The target is a carboxymuconolactone decarboxylase family protein from Rosenbergiella, possibly a single domain of it.

Target sequence: MSSPLNPLQRAFIPIAVATALGDMPQLDQAIEQGLNQQLPISIAKEVMVHLYAYVGFPRSLNALNTLLTVVKRRKEQGIIDVEGDSSPTPTLQADSLRVGTANQTALVGQPVTGELFEFCPAIDQLLKAHLFGDLFQRPQLSWRDRELSTLCALSVMSVVSSQ

Starting nanobody, numbered sequentially along the chain: QVQLAESGGGLVQPGGSLRLSCSASGGSLRFLVMGWYRQAPGKQRELVASILMFRSGDTNYADSVKGRFTISRDNVEKRVYLEMNNLKPEDTAVYYCNAEDPYDEYWGQGTQVTVSS

All structures and binding effects described here are computed predictions, not experimental measurements.

The first candidate carries Arg30Tyr in the nanobody's CDR1, and predicted binding is unchanged. Arg30 lies against target Leu154 and Ser155 and hydrogen-bonds to Ser158. Tyrosine touches the same residues without that bond, which suggests the bond is dispensable. The starting design remains the parent, the best design so far, on which the next edit is made.

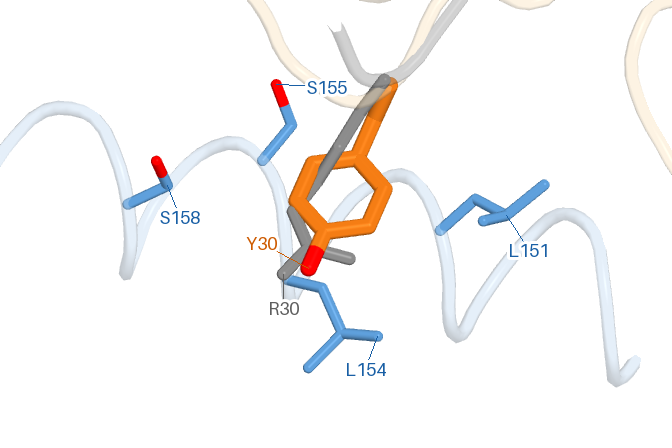
Arg30Tyr beside target Leu151, Leu154, Ser155 and Ser158, with the old side chain in gray, the new one in orange and target residues in blue. Only one of the repeated predictions is pictured each time, with dashes for its possible hydrogen bonds; the description keeps to bonds found in a majority of the models.

Ser50Ile, in CDR2, is predicted to weaken binding. The small serine rests against Pro4 in the target's N-terminal loop, whereas the isoleucine variant cannot be placed on the target reliably. Isoleucine may be too bulky for this spot, though there are no new contacts to check that against. The edit is dropped.

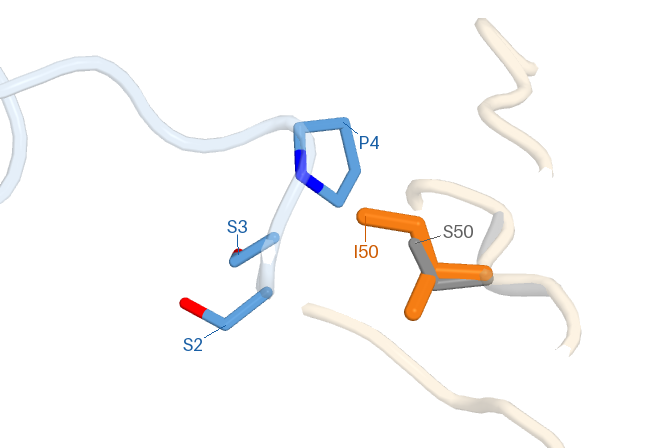
Ser50Ile overlaid on the parent's pose, near target Ser2, Ser3 and Pro4.

With Leu52Tyr, also in CDR2, predicted binding is improved. Leucine makes only nonpolar contacts, with target Pro4 and Leu5. The longer tyrosine hydrogen-bonds to the Pro4 backbone and reaches helical Arg144, so it plausibly helps by bridging two parts of the target. Elsewhere, binder Ser56 gains a hydrogen bond to target Glu147, while CDR3 loses contact with target Ser155 and Val156. This candidate becomes the parent.

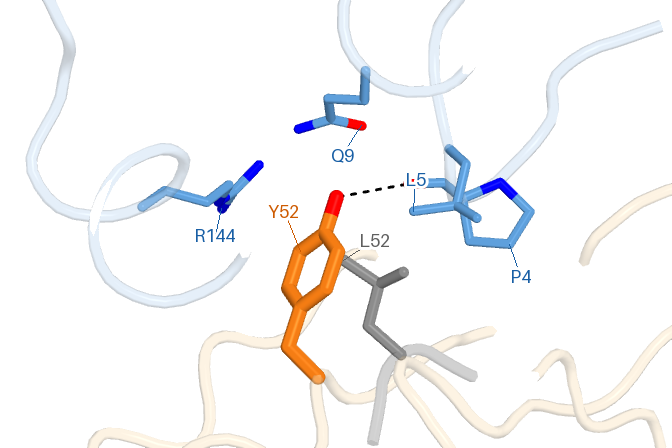
Leu52Tyr with target Pro4, Leu5, Gln9 and Arg144.

Arg30Lys is predicted to be neutral. In this parent, Arg30 hydrogen-bonds to target Ser158 and the Ser155 backbone. Lysine keeps the positive charge and still touches Ser155 but makes neither bond, again suggesting that they add little. The parent stays.

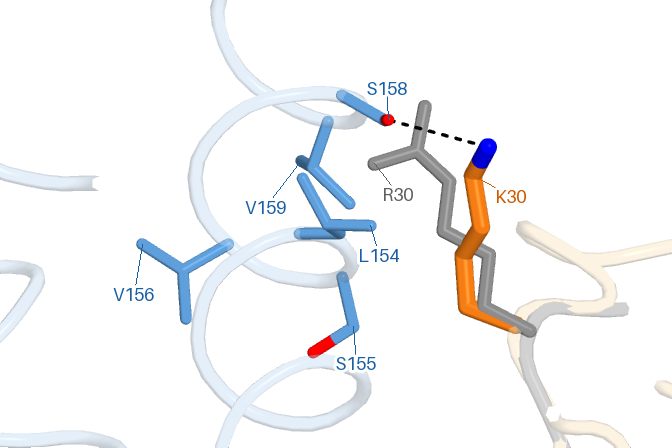
Arg30Lys near target Leu154, Ser155, Val156, Ser158 and Val159.

The next candidate combines Arg30Gln with Ser56His in CDR2, and predicted binding is unchanged. Gln30 leans on target Leu151 and hydrogen-bonds to Ser155 through its own backbone. His56 gives up serine's bond to target Glu147 and instead meets Leu107, hydrogen-bonding to its backbone. Both edits may be harmless, or their effects may cancel. Neither is kept.

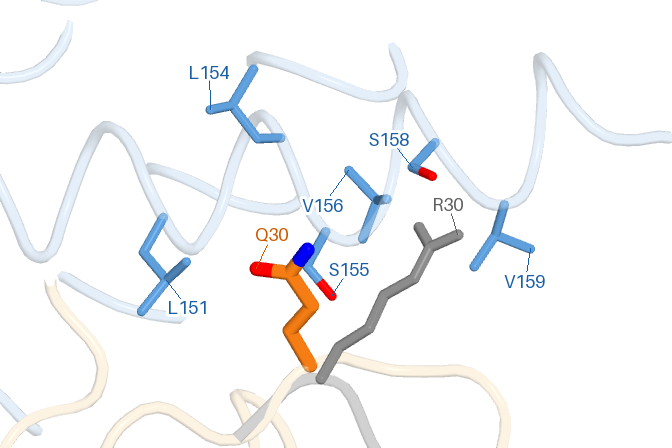
Arg30Gln with target Leu151, Leu154, Ser155, Val156, Ser158 and Val159.

Phe54Leu, in CDR2, is predicted to weaken binding sharply. The parent's phenylalanine ring lies against target Arg144 and Glu147, and with leucine no dependable binding arrangement emerges. Leucine is also hydrophobic, so that property alone is apparently not enough here, but the contacts do not explain the size of the loss. Phe54 stays.

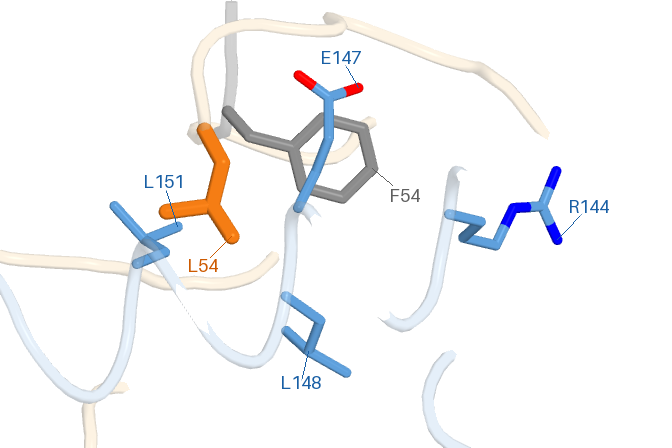
Phe54Leu overlaid on the parent's pose, beside target Arg144, Glu147, Leu148 and Leu151.

Arg30Ile leaves predicted binding about where it was. Isoleucine replaces arginine's hydrogen bonds with simple contact against target Leu154 and Ser155. Binder Pro102 gains contact with target Cys152 and Ser155, while binder Ser56 loses its bond to Glu147. Position 30 seems to need neither a charge nor a polar side chain. The parent is retained.

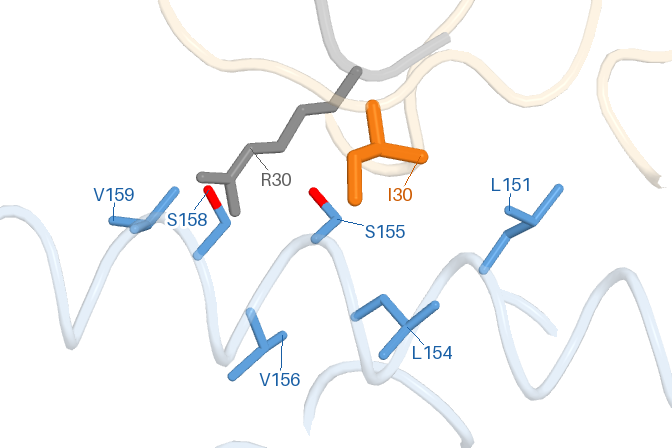
Arg30Ile near target Leu151, Leu154, Ser155, Val156, Ser158 and Val159.

Pairing Arg30Tyr with Ser50Val gives a candidate expected to be a stronger binder. Tyr30 covers target Leu154, Ser155 and Ser158, and Val50 keeps serine's contact with target Pro4. Binder Tyr52 now also presses against Pro4, and binder Arg55 gains contact with Leu107 and a backbone hydrogen bond to Glu147, as Ser56 loses its own bond there.

Valine may suit the nonpolar proline ring better than serine while avoiding isoleucine's extra bulk. The earlier neutral result for Arg30Tyr also points toward Val50, but it came from a different parent, so the credit cannot be firmly assigned. Both edits are carried forward.

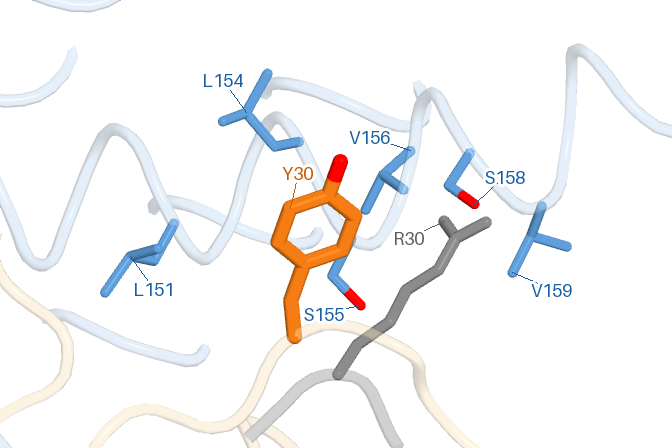
Arg30Tyr with target Leu151, Leu154, Ser155, Val156, Ser158 and Val159.

Ser56Thr is predicted to be neutral. Serine only grazes target Leu107, and threonine, with its extra methyl group, makes fuller contact. Meanwhile binder Asp58 no longer lies against target Arg144. The added contact brings no net benefit, and Ser56 stays.

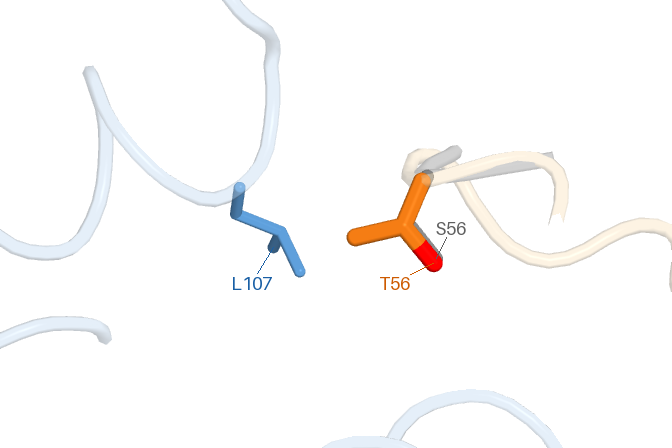
Ser56Thr next to target Leu107.

For Pro102Gln, in CDR3, predicted binding is greatly reduced. Proline nestles against target Val17, Cys152 and Ser155, and the glutamine variant has no trustworthy modelled position. A long, flexible, polar side chain is probably a poor match for this largely nonpolar patch, and removing proline may also loosen the loop. The edit is discarded.

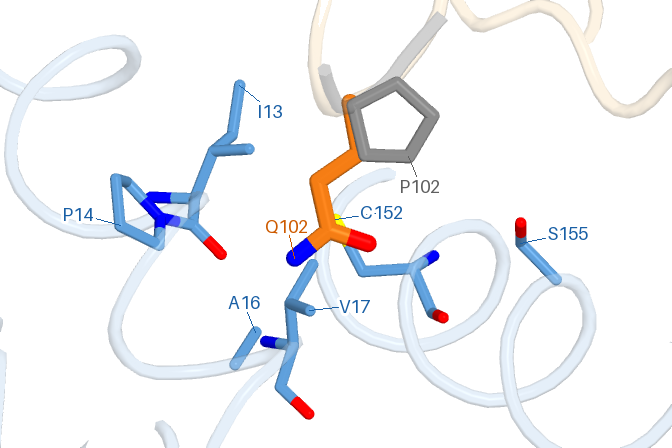
Pro102Gln overlaid on the parent's pose, among target Ile13, Pro14, Ala16, Val17, Cys152 and Ser155.

A candidate with Leu32Ala in CDR1 and Pro102Tyr is expected to be a much weaker binder. In the parent, Leu32 sits against the hydrophobic target residues Ile13, Leu148 and Leu151, with Pro102 on the neighboring patch. The variant cannot be positioned with confidence. Alanine could leave a cavity and tyrosine could crowd proline's site, but either or both may be responsible. Neither is kept.

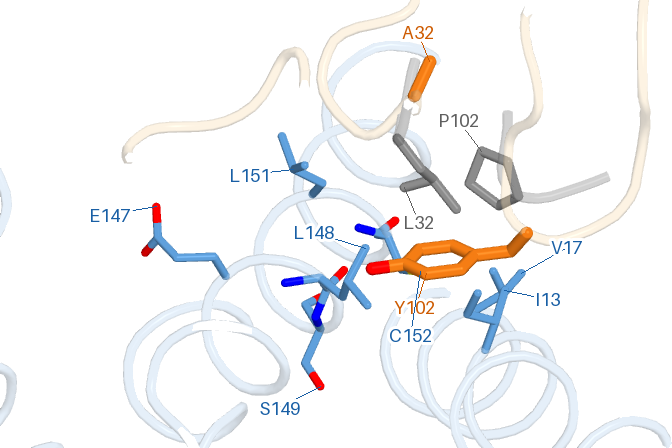
Pro102Tyr and Leu32Ala overlaid on the parent's pose, with target Ile13, Val17, Glu147, Leu148, Ser149, Leu151 and Cys152.

Pro102Thr is predicted to be deleterious, though less so than glutamine. Threonine keeps the contacts with target Val17 and Cys152 and exchanges Ser155 for Ile13, while binder Arg55 loses touch with target Leu107. Its compact size may let it fit, but it brings a hydroxyl to a nonpolar surface and lacks proline's backbone restraint. Pro102 stays.

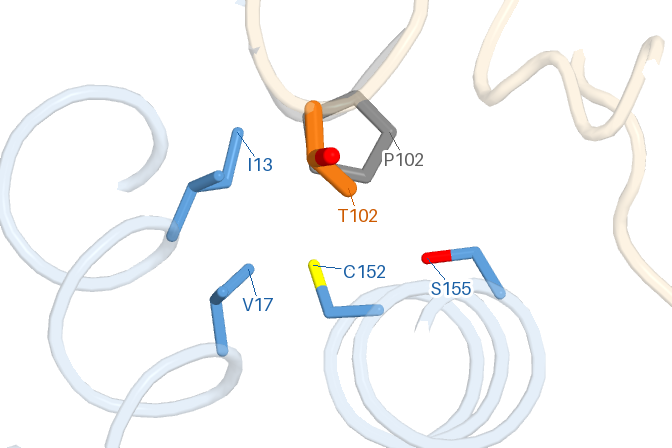
Pro102Thr with target Ile13, Val17, Cys152 and Ser155.

Phe54Ile is predicted to strengthen binding. Isoleucine retains the ring's contacts with target Arg144, Glu147 and Leu148 but releases Leu151. In CDR1, Tyr30 picks up Leu151, lets go of Ser158 and forms a backbone hydrogen bond to target Ser155, which binder Leu29 now touches too. The smaller side chain may let CDR1 settle differently, but that does not explain why leucine, of the same size, fares so poorly in an earlier parent. This candidate becomes the parent.

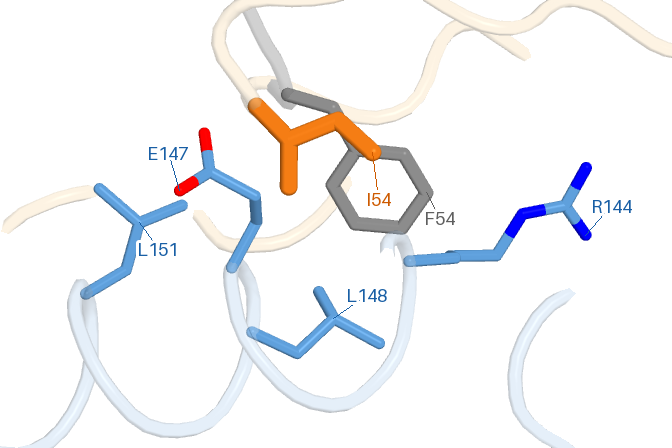
Phe54Ile against target Arg144, Glu147, Leu148 and Leu151.

Pro102Glu is predicted to be strongly deleterious. Proline's fit against target Val17, Cys152 and Ser155 gives way to a complex too uncertain to interpret. Burying a carboxylate on this uncharged patch would be costly, and the result agrees with the other replacements in favoring a compact, rigid, nonpolar residue. The edit is dropped.

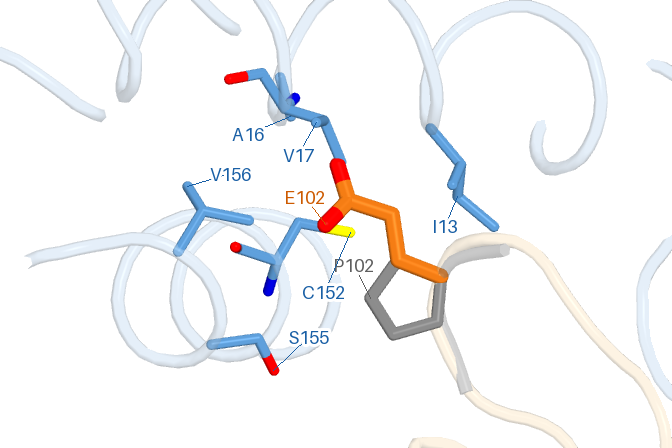
Pro102Glu overlaid on the parent's pose, near target Ile13, Ala16, Val17, Cys152, Ser155 and Val156.

Tyr52Leu and Ile54Phe together restore two starting residues, and predicted binding is greatly reduced. Leu52 touches target Pro4 and Leu5 but loses both the hydrogen bond to the Pro4 backbone and the reach to Arg144. Phe54 regains target Leu151 and leaves Glu147, while binder Leu29 loses contact with Ser155 and Tyr30 loses its backbone bond to it. A new hydrogen bond from binder Arg55 to the target's Leu107 backbone does not compensate. The loss agrees with the separate gains from Tyr52 and Ile54, and both stay.

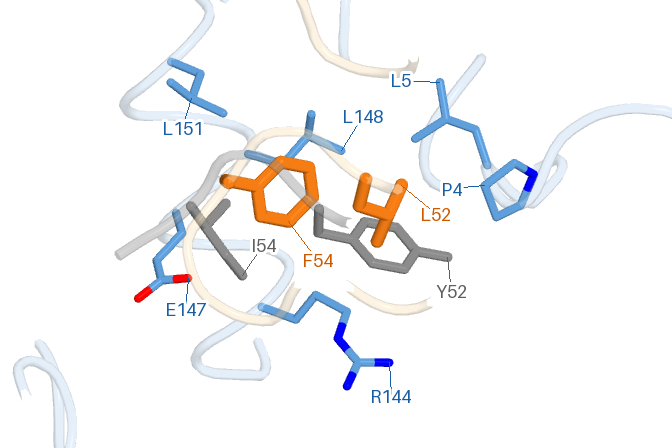
Ile54Phe and Tyr52Leu with target Pro4, Leu5, Arg144, Glu147, Leu148 and Leu151.

With Ile54Gly, predicted binding is essentially unchanged. Glycine has no side chain to lay against target Arg144, Glu147 and Leu148, and it only brushes Glu147 and Leu151. The CDR1 contacts that arrived with isoleucine disappear too. Neither set of contacts therefore seems essential, and they leave the preferences at position 54 unexplained. The parent stays.

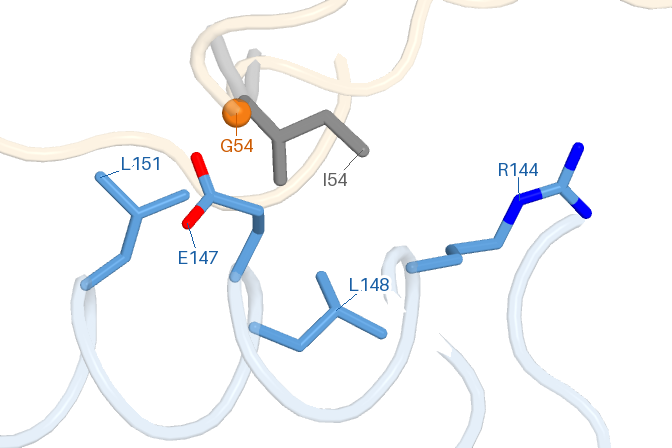
Ile54Gly beside target Arg144, Glu147, Leu148 and Leu151.

The best design overall carries Arg30Tyr, Ser50Val, Leu52Tyr and Phe54Ile. It is expected to be a much stronger binder than the starting nanobody, and its modelled interface is of moderate confidence.

Final sequence: QVQLAESGGGLVQPGGSLRLSCSASGGSLYFLVMGWYRQAPGKQRELVAVIYMIRSGDTNYADSVKGRFTISRDNVEKRVYLEMNNLKPEDTAVYYCNAEDPYDEYWGQGTQVTVSS

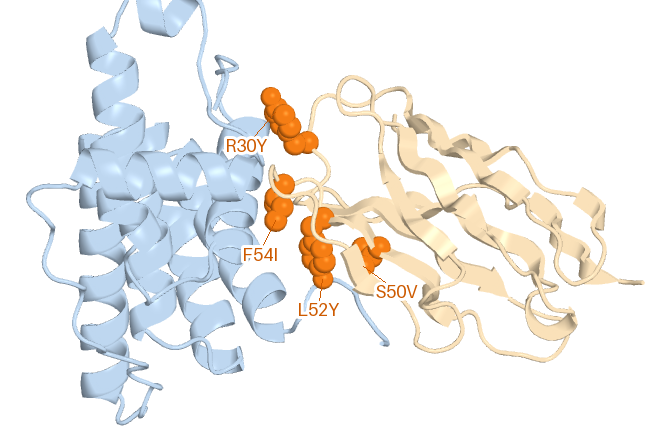
The final complex, with the target in pale blue, the binder in pale orange and side chains that differ from the start as orange spheres.

The predictions favor a binder that covers the target's nonpolar helical surface while also holding its N-terminal loop. On the helices, binder Leu32 meets Ile13, Leu148, Leu151 and Cys152, and Pro102 and Tyr103 flank Val17. Proline is preferred to every alternative tried at 102, and a sizeable hydrophobic residue at 32 looks sensible, although it is never tested alone. At the loop, the predictions favor tyrosine at 52, bonding to the Pro4 backbone and reaching Arg144, and a small side chain such as valine at 50, which joins binder Val33 against Pro4.

Salt bridges complete the modelled interface, pairing binder Arg55, Asp58 and Glu100 with target Glu147, Arg144 and Arg10, respectively, but no edit tests them. Position 54 does best with isoleucine or glycine, while positions 30 and 56 tolerate varied side chains. The changes to avoid, by these predictions, are isoleucine at 50, leucine at 54, a return to leucine at 52, and polar or charged replacements for Pro102.